# A nanobody at a strand edge of dephospho-CoA kinase

The target, an archaeal GTP-dependent dephospho-CoA kinase: MYILPESLRNELKKPLGKVVDENRIMDEIKNRKVTAVGDAVTVTIYEKGVVPDLTVVDFKIMRKELKGLREKVSHIGNRVVRINNPPGTITDELWQAVKDAYDGNEKTRIEVTGEEDLAALPCIFLAPENSVVIYGLPGKGIVTVNVNEGKKQLVGKVLGKMSTG

The starting nanobody: QVQLQESGGGLVQAGGSLRLSCAASGSEFPIFLMGWYRQAPGKQRELVAAISKDGITKYANSVKGRFTISRDNAANTVYLQMNSLKPEDTAVYYCNVQEDPPGGVTIEYWGQGTQVTVSS

In silico complex, binder last:
């Protein structure tokens, strides 16, 4: 289990990839393996007709304001994994769920009780070649990460700065 | 990972019967729960019936006394016998199975759905 130290929080406010406008997101994800991390980005690309290969959500936004969209998102993926992930952590269960999703052939939705904020890190680190990971960054917008060896090494260094439990 | 094979849907007159089946293959953990959900156009997906590996059943109130769920644990197959069908039973019926791996994790699988249409 990884635990986020307070000293690393400012580093994670920086985007791990390219900040894109909602109108340009299709250019980044067309014909790619797509991973969406977060309720808002999942809704955004689903409404544009894209079904992610891996989705990580906690349904906090959808519970409050978007009941119809919750129903639509509940059909994303034919394999649904439900886990607990306390705030500020990457649990072994989250790590393994991401790994299993990438190793399998089923479109998977991971539903998190707790927080999914840090899930972009295992999603980038474990991703197969030619994957795009999409997540939201508060105050900045939608971030797209074209996964390559350089991005995996960057994420590996971030994970190396985290405490282990 | 679990793969689901659904069968048994179709068109039937009111008062008729259909039997749905769903075979699960490729499980890595015991399949704790098997069942059926349905979704009519413009409505939310709702539970119809579920059955545990120990044979404990649950039914939606709208189908009690008319539908019977059963499972064959050796074949990892669930069945839904639907009798006294009504036009309001018209929906896409989805097979649903749940694996229960260790560590407080649940894994749920959905079939692609089979259409049941009940004509008046």
């Amino acid at each position: 289990m990884y635990i986020l130290p307070e000293s690393l929080r400012n580093e994670l406010k920086k985007p791990l990839g390219k900040v894109v406008d909602e109108n340009r997101i299709m250019d980044e994800i067309k014909n790619r393996k797509v991973t969406a991390v977060g309720d808002a980005v999942t809704v955004t690309i689903y409404e544009k007709g894209v079904v992610p290969d891996l989705t990580v959500v906690d349904f906090k936004i959808m519970r409050k304001e978007l009941k119809g969209l919750r129903e639509k998102v509940s059909h994303i993926g034919n394999r649904v994994v439900r886990i607990n992930n306390p705030p500020g952590t990457i649990t072994d269960e989250l790590w393994q769920a991401v790994k299993d999703a990438y190793d399998g052939n089923e479109k998977t939705r991971i539903e998190v009780t707790g927080e999914e904020d840090l899930a972009a890190l295992p999603c980038i680190f474990l991703a197969p070649e030619n994957s795009v990971v999409i997540y939201g960054l508060p105050g900045k917008g939608i971030v797209t990460v074209n996964v390559n060896e350089g991005k995996k090494q960057l994420v590996g260094k971030v994970l190396g700065k985290m405490s282990t439990g | 990972q679990v793969q689901l094979q659904e069968s048994g849907g179709g068109l039937v007159q009111a008062g008729g019967s259909l039997r749905l089946s769903c075979a699960a293959s490729g499980s890595e953990f015991p399949i704790f729960l098997m069942g059926w959900y349905r979704q009519a156009p413009g409505k939310q997906r709702e539970l119809v019936a579920a059955i545990s590996k120990d044979g404990i059943t649950k039914y939606a109130n709208s189908v009690k006394g008319r539908f019977t769920i059963s499972r064959d644990n050796a074949a990892n197959t669930v069945y839904l016998q639907m009798n006294s069908l009504k036009p309001e039973d018209t929906a896409v019926y989805y097979c649903n199975v749940q694996e229960d791996p260790p560590g407080g994790v649940t894994i749920e699988y959905w079939g692609q759905g089979t259409q049941v249409t009940v004509s008046s």

## The site

The nanobody's third binding loop, CDR3, lay along an exposed strand of the target. Binder Thr106, Glu108 and Trp110 formed backbone hydrogen bonds with target Arg82, Val80 and Asn78, respectively. Nearby, framework Gln39, Gln44 and Arg45 met a target helix bearing Glu71, Ser74 and His75, while binder Gln1 reached target Arg79, Asp100 and Glu106.

All structures and binding effects described here were predicted by computation, and none was measured in a laboratory. Residues are numbered sequentially along each chain, without an antibody numbering scheme. Every mutation was in the binder, and each design was built from and compared with the current lead, initially the starting nanobody.

## The CDR3 tip and the adjoining strand

The first design carried Val105→Ile, at a residue that rested against target Ile83 and Glu93. The predicted effect was neutral, and valine stayed. Isoleucine touched the same two residues, so its extra carbon apparently found little more surface to cover.

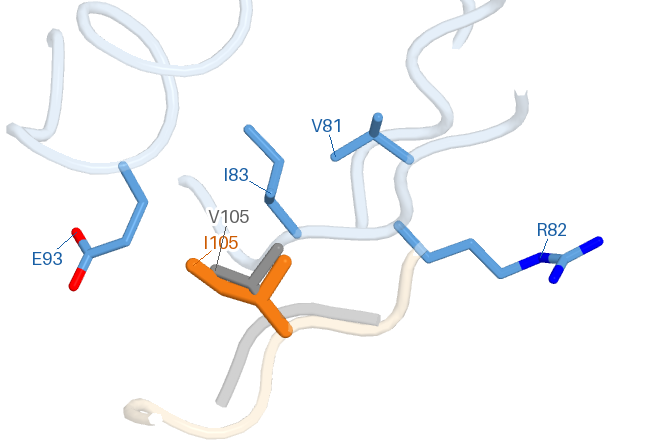
Val105→Ile beside target Val81, Arg82, Ile83 and Glu93, with the old side chain gray, the new one orange and target residues blue. The close-ups each come from a single predicted structure, whose polar contacts are dashed; the text counts only contacts that most of the models share.

Gly103→Arg replaced a residue that only grazed target Glu93. This design outperformed the start in silico and became the current lead. Arginine also made only marginal contact, so the contacts did not explain the gain, although attraction to the acidic glutamate could have acted at a distance.

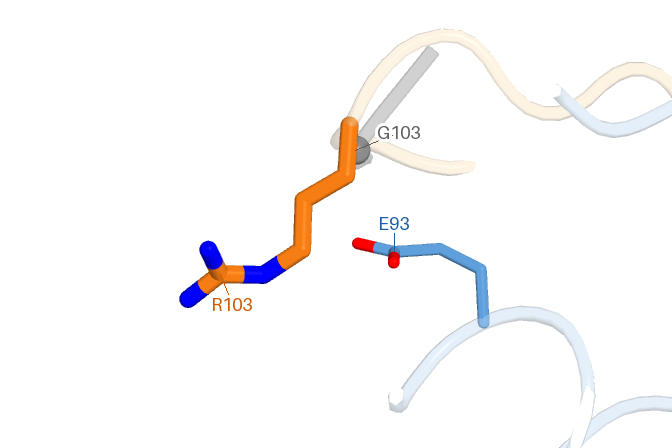
Gly103→Arg near target Glu93.

The next design combined Arg103→Leu, Ile107→Gly, Glu108→Phe and Tyr109→Trp. Besides Arg103 near target Glu93, this involved Ile107, which lay on target Arg79 and Val81; Glu108, which formed a salt bridge with target Arg82; and Tyr109, which packed against and hydrogen-bonded to target Arg79. The predicted effect was strongly negative. No reliable binding pose emerged, perhaps because hydrophobic packing and a charge pair were removed together.

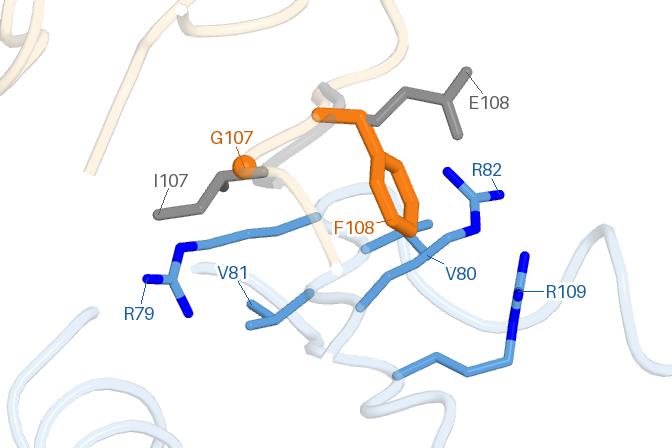
Glu108→Phe and Ile107→Gly overlaid on the lead's pose, near target Arg79, Val80, Val81 and Arg82.

Pro101→Gly changed a CDR3 residue with no lasting target contact. The design came out behind in the prediction. Glycine made no steady contact either, but further along the loop Val105 lost its packing on target Glu93 and Thr106 lost its backbone bond to target Arg82. The very flexible glycine probably loosened the loop that positioned them.

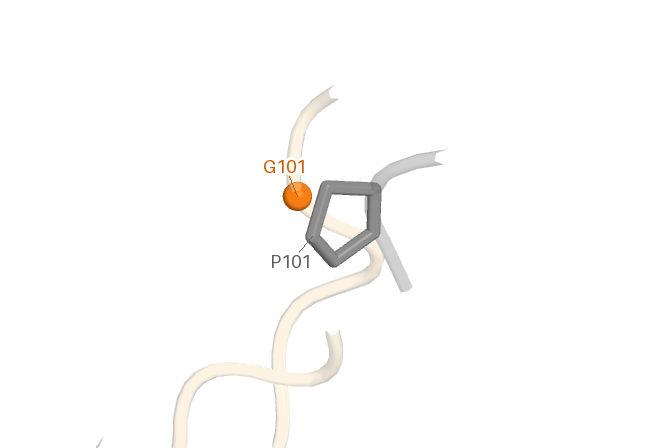
Pro101→Gly, with no target residue close enough to be drawn.

Arg103→Leu, Val105→Ala, Thr106→Glu and Ile107→Tyr together altered the stretch that ran from target Glu93 past Ile83 and Arg82 to Val81 and Arg79. This design underperformed badly in silico and could not be placed with confidence. Shrinking one hydrophobic side chain while enlarging another may have spoiled the fit along the strand.

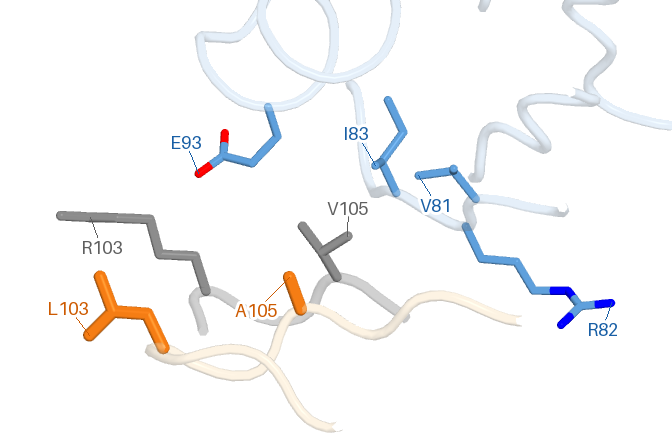
Arg103→Leu and Val105→Ala overlaid on the lead's pose, near target Val81, Arg82, Ile83 and Glu93.

Another design joined Gly104→Leu, Val105→Ser, Glu108→Met and Tyr109→Asn. Gly104 had brushed target Arg82, and the other three had engaged target Ile83 and Glu93, Val80 and Arg82, and Arg79, respectively. It came out far behind in the prediction, with no dependable pose. Plausible causes included a polar serine facing target Ile83 and an uncharged methionine that could not form the salt bridge.

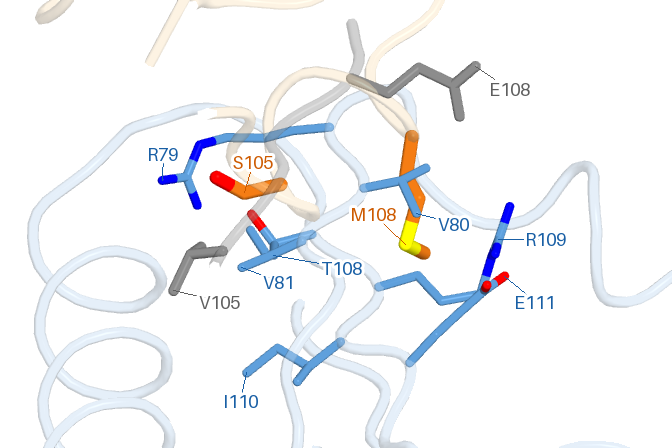
Glu108→Met and Val105→Ser overlaid on the lead's pose, with target Arg79, Val80, Val81 and Glu111 among the residues drawn.

Arg103→Thr, Thr106→Leu, Ile107→Phe and Glu108→Asp changed the residue near target Glu93 and the three that lay along target Arg79 to Arg82. The predicted effect was again strongly negative, and the binding geometry was uncertain. Threonine and isoleucine branch at the β carbon and favor extended strands, so replacing both may have weakened the backbone pairing.

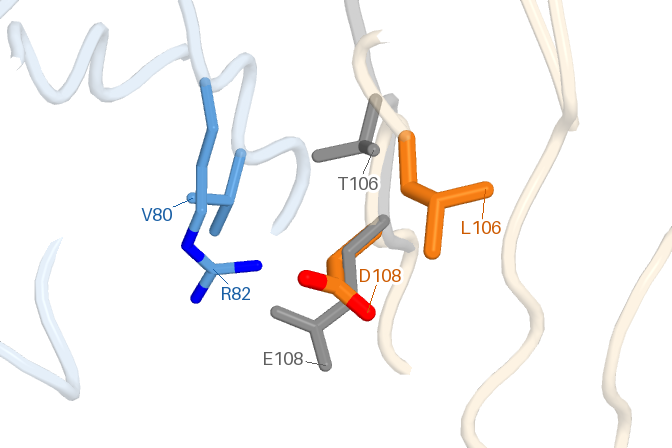
Glu108→Asp and Thr106→Leu overlaid on the lead's pose, beside target Val80 and Arg82.

## The side chains facing target Val81, Arg82 and Ile83

Val105→Tyr and Glu108→Ile replaced the valine lying on target Ile83 and Glu93 and the glutamate paired with target Arg82. The design underperformed in silico. Tyr105 packed on target Val81 and Ile83 but no longer on Glu93. Ile108 kept the backbone bond to target Val80 and leaned against Arg82 without a salt bridge. The lost charge pair was a likely cost, though the repositioned packing at 105 could also have contributed.

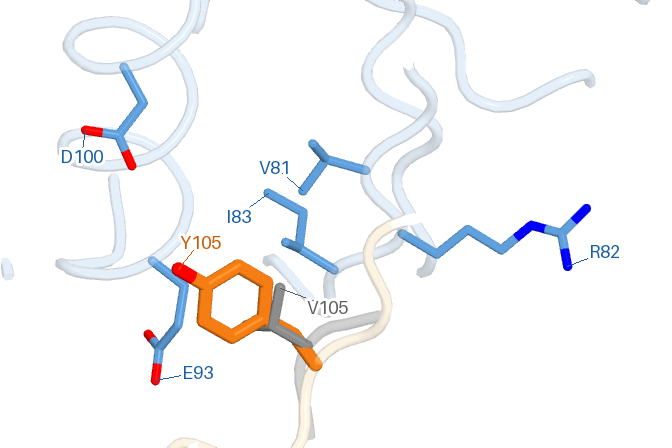
Val105→Tyr among target Val81, Arg82, Ile83, Glu93 and Asp100.

Phe29→Tyr in CDR1 accompanied Pro101→Leu, Val105→Arg and Thr106→Tyr. The first two positions had no steady target contact, whereas Val105 touched target Ile83 and Glu93, and Thr106 paired with the backbone of target Arg82. The design fell far behind in the prediction and had no trustworthy pose. Arginine might have complemented Glu93, but it probably suited the nonpolar Ile83 poorly, and the other mutations could have reshaped the loop.

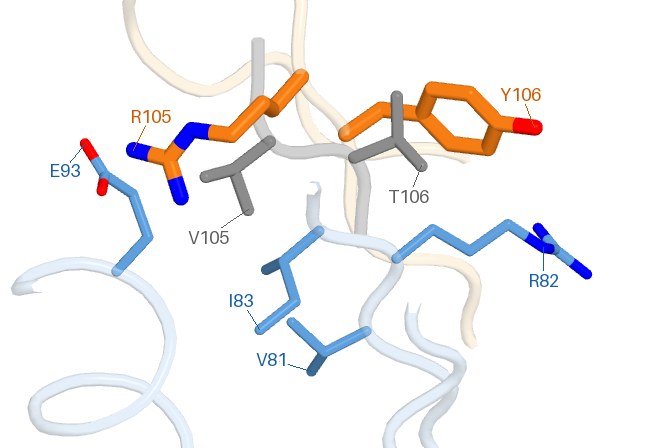
Val105→Arg and Thr106→Tyr overlaid on the lead's pose, near target Val81, Arg82, Ile83 and Glu93.

Val105→Asp, Ile107→Trp, Glu108→Thr and Tyr109→Glu replaced the CDR3 side chains that engaged target Ile83, Glu93, Val81, Arg82 and Arg79. A large negative effect was predicted, with no well-defined complex. Aspartate would have brought a negative charge against both a hydrophobic residue and another acid, and tryptophan may have been too bulky for the space over Val81.

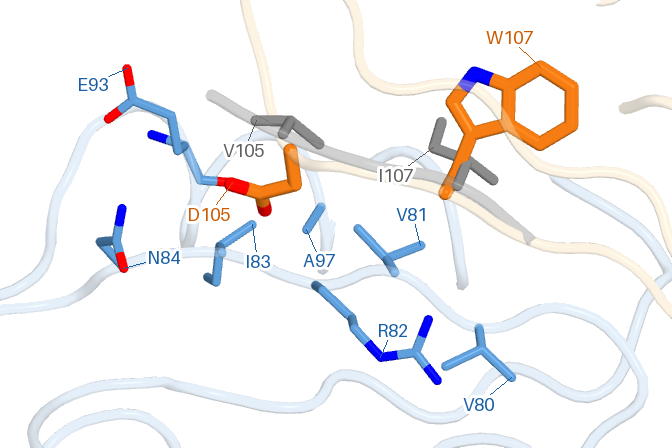
Val105→Asp and Ile107→Trp overlaid on the lead's pose, with target Val81, Ile83, Glu93 and Ala97 among the residues drawn.

Arg103→Asp, Thr106→Ile, Ile107→Tyr and Tyr109→His affected the approach to target Glu93, the backbone pairing with Arg82 and the packing on Val81 and Arg79. This design underperformed by a wide margin in silico, and its placement was unreliable. Repulsion between Asp103 and target Glu93 was one possible cause, and the aromatic ring at 107 another.

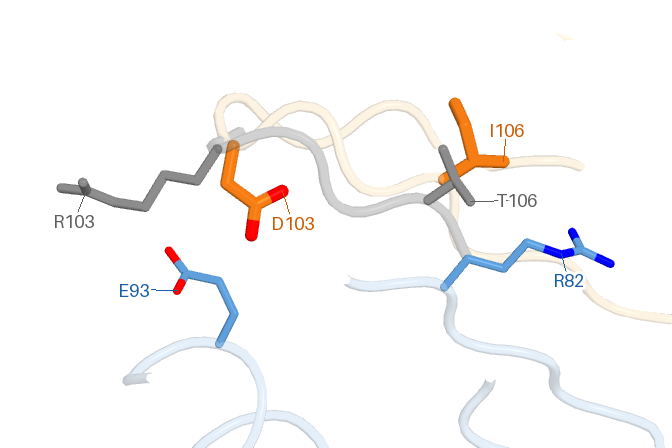
Arg103→Asp and Thr106→Ile overlaid on the lead's pose, near target Arg82 and Glu93.

A related design paired Arg103→Asp and Thr106→Ile with Ile107→Val and Glu108→Asp, shortening the side chains that met target Arg79, Val81 and Arg82. It too came out far behind in the prediction, without a credible pose. Even chemically similar replacements may have lacked the necessary reach, but the charge reversal at 103 prevented a clean interpretation.

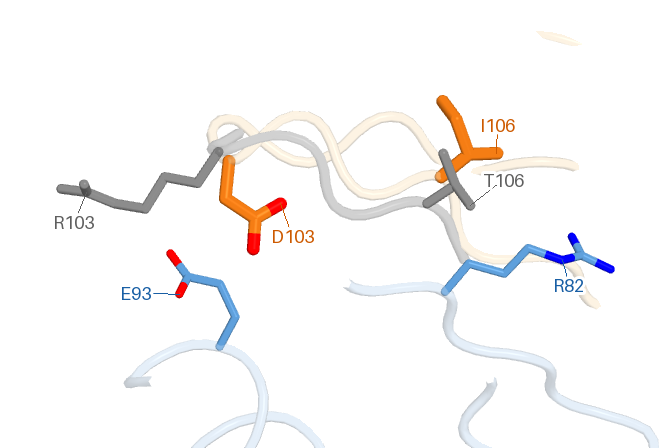
Arg103→Asp and Thr106→Ile from this related design, overlaid on the lead's pose beside target Arg82 and Glu93.

## The CDR3 base and target Arg79

Ile56→Asp changed a CDR2 residue away from the interface, while Tyr109→Val replaced the ring that packed against and hydrogen-bonded to target Arg79. The predicted effect was positive, and this design became the current lead. Asp56 made no steady contact, and Val109 only skimmed target Asn78 and Arg79. In this lead, however, binder Arg103 formed salt bridges with target Asp92 and Glu93. The strand-favoring valine may have helped the loop settle, but neither mutation was tested alone.

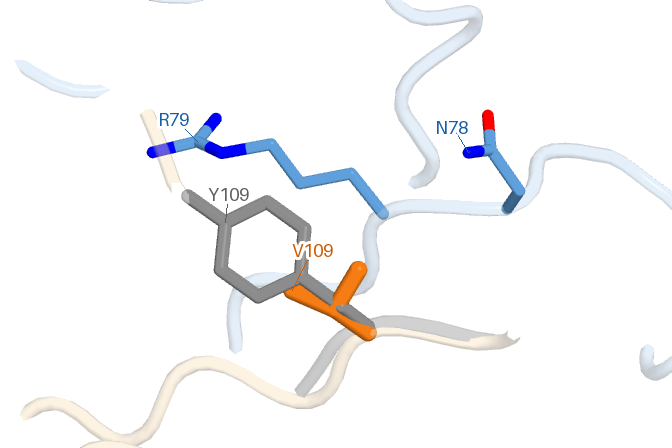
Tyr109→Val beside target Asn78 and Arg79.

Thr106→Glu and Glu108→Asp altered the residues whose backbones paired with target Arg82 and Val80, the second of which also supplied the salt bridge to Arg82. The design underperformed severely in silico and yielded no convincing pose. More negative charge beside an arginine was therefore not enough. Aspartate's shorter reach and the loss of threonine's strand preference may both have mattered.

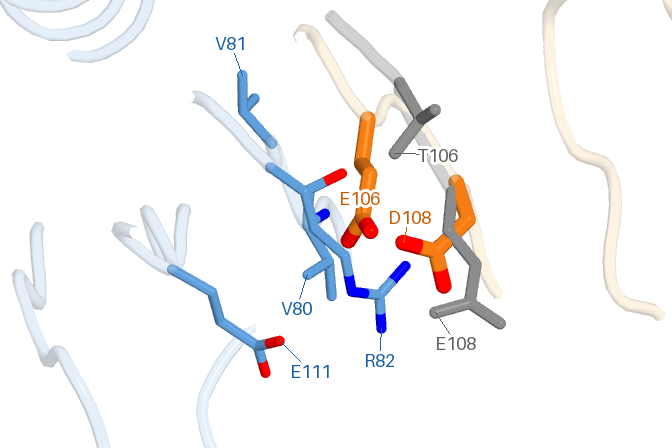
Glu108→Asp and Thr106→Glu overlaid on the lead's pose, near target Val80, Val81, Arg82 and Glu111.

Ile107→His was made alone, at the residue lying across target Arg79 and Val81. Its predicted effect was strongly negative, and the nanobody could no longer be positioned reliably. A flat, polar ring was probably a poor match for Val81 and the hydrocarbon stem of Arg79. The earlier designs with glycine, valine or aromatic residues here were consistent with a need for closely fitted aliphatic packing.

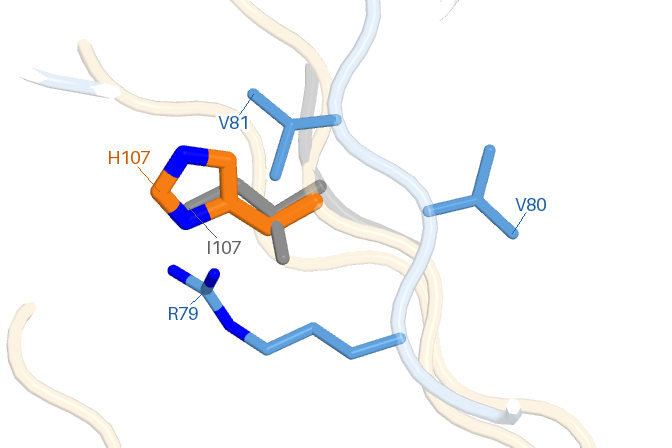
Ile107→His overlaid on the lead's pose, beside target Arg79, Val80 and Val81.

Arg103→Gly and Val109→Tyr restored two starting residues. In the current lead, Arg103 bridged to target Asp92 and Glu93, and Val109 lightly touched target Asn78 and Arg79. The design came out behind in the prediction. Tyrosine regained its packing and hydrogen bond with Arg79, but glycine scarcely reached Glu93. The recovered contacts apparently did not make up for the lost salt bridges.

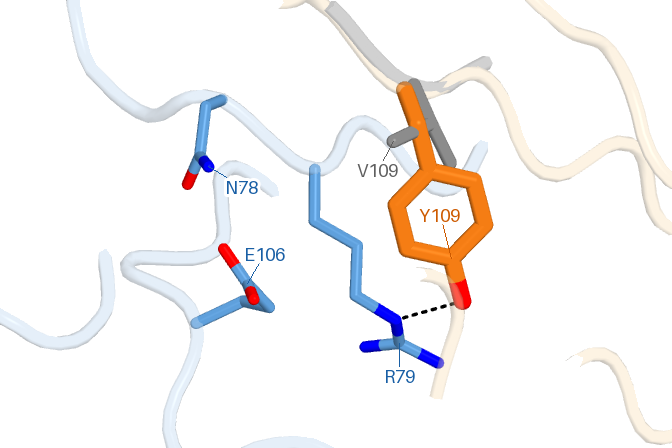
Val109→Tyr near target Asn78, Arg79 and Glu106.

Thr106→Glu was next combined with Val109→Leu, changing the backbone partner of target Arg82 and the residue skimming target Asn78 and Arg79. This design greatly underperformed in silico. Binder Glu106 kept the backbone bond but formed no salt bridge, and Leu109 packed on Arg79. Meanwhile Ile107 lost its contact with Arg79, and framework Gln44 and Arg45 stopped packing on target Glu71 and His75. Leucine may have displaced Ile107, or the loss of two β-branched residues may have shifted the whole nanobody.

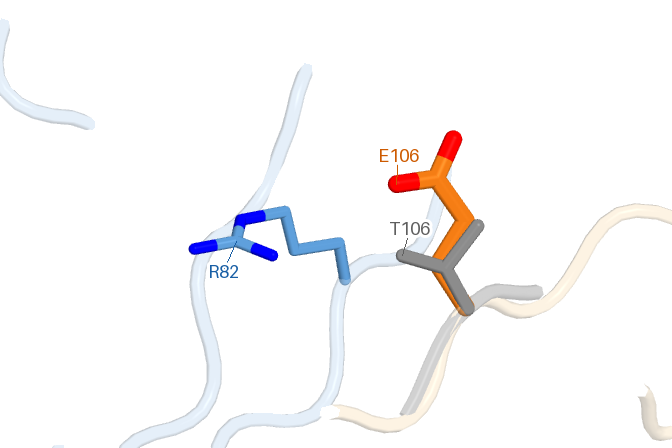
Thr106→Glu beside target Arg82.

## The loop facing target Asp92 and Glu93

Lys53→Ile in CDR2 was combined with Asp100→Arg, Pro101→Ala and Arg103→Lys in CDR3. Of the old residues, only Arg103 had steady target contacts, with Asp92 and Glu93. The design came out ahead in the prediction and became the current lead. Lys103 kept the packing and salt bridge with Glu93 but lost the bridge to Asp92, and the other three made no lasting contact, so the contacts did not account for the gain. A more positive loop may have suited this acidic patch, and alanine may have restrained the backbone better than glycine had.

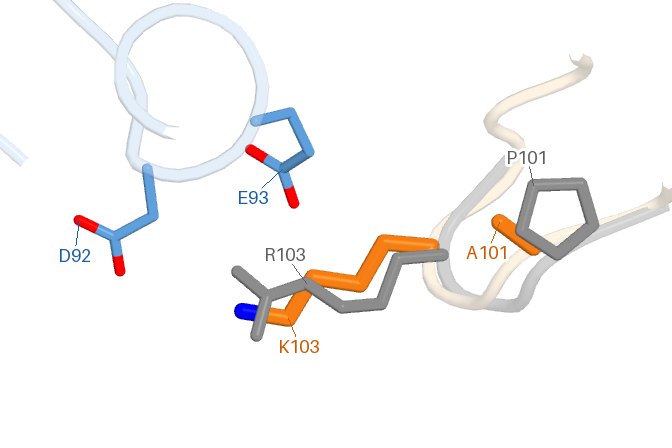
Arg103→Lys and Pro101→Ala, with target Asp92 and Glu93.

## The interface as a whole

That last design was the best overall and far outperformed the start in silico, with a confidently modelled interface. It carried Lys53→Ile, Ile56→Asp, Asp100→Arg, Pro101→Ala, Gly103→Lys and Tyr109→Val.

The final nanobody: QVQLQESGGGLVQAGGSLRLSCAASGSEFPIFLMGWYRQAPGKQRELVAAISIDGDTKYANSVKGRFTISRDNAANTVYLQMNSLKPEDTAVYYCNVQERAPKGVTIEVWGQGTQVTVSS

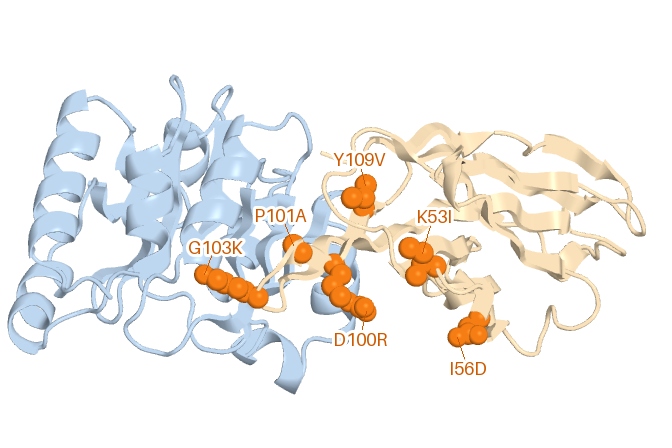
The final complex, with the target pale blue, the binder pale orange and the side chains that differ from the start shown as orange spheres.

The predictions favored a binder that extended the target's strand, with Thr106, Glu108 and Trp110 pairing through their backbones with target Arg82, Val80 and Asn78. Along that strand they favored isoleucine at 107 over target Arg79 and Val81, valine or isoleucine at 105 against target Ile83, and glutamate at 108 to reach target Arg82. Arginine or lysine suited position 103, facing target Glu93, and a small valine sufficed at 109. Framework Gln1, Gln44 and Arg45 completed the interface on target Arg79 and Asp100, Glu71 and His75, respectively.

The clearest mutations to avoid, each predicted to be harmful alone, were histidine at 107 and glycine at 101. The predictions also disfavored designs with an acid at 103, a polar or bulky residue at 105, or any tested replacement of Thr106 or Glu108, although those mutations always came with others. Every gain left positions 105 to 108 intact and changed only residues outside that core.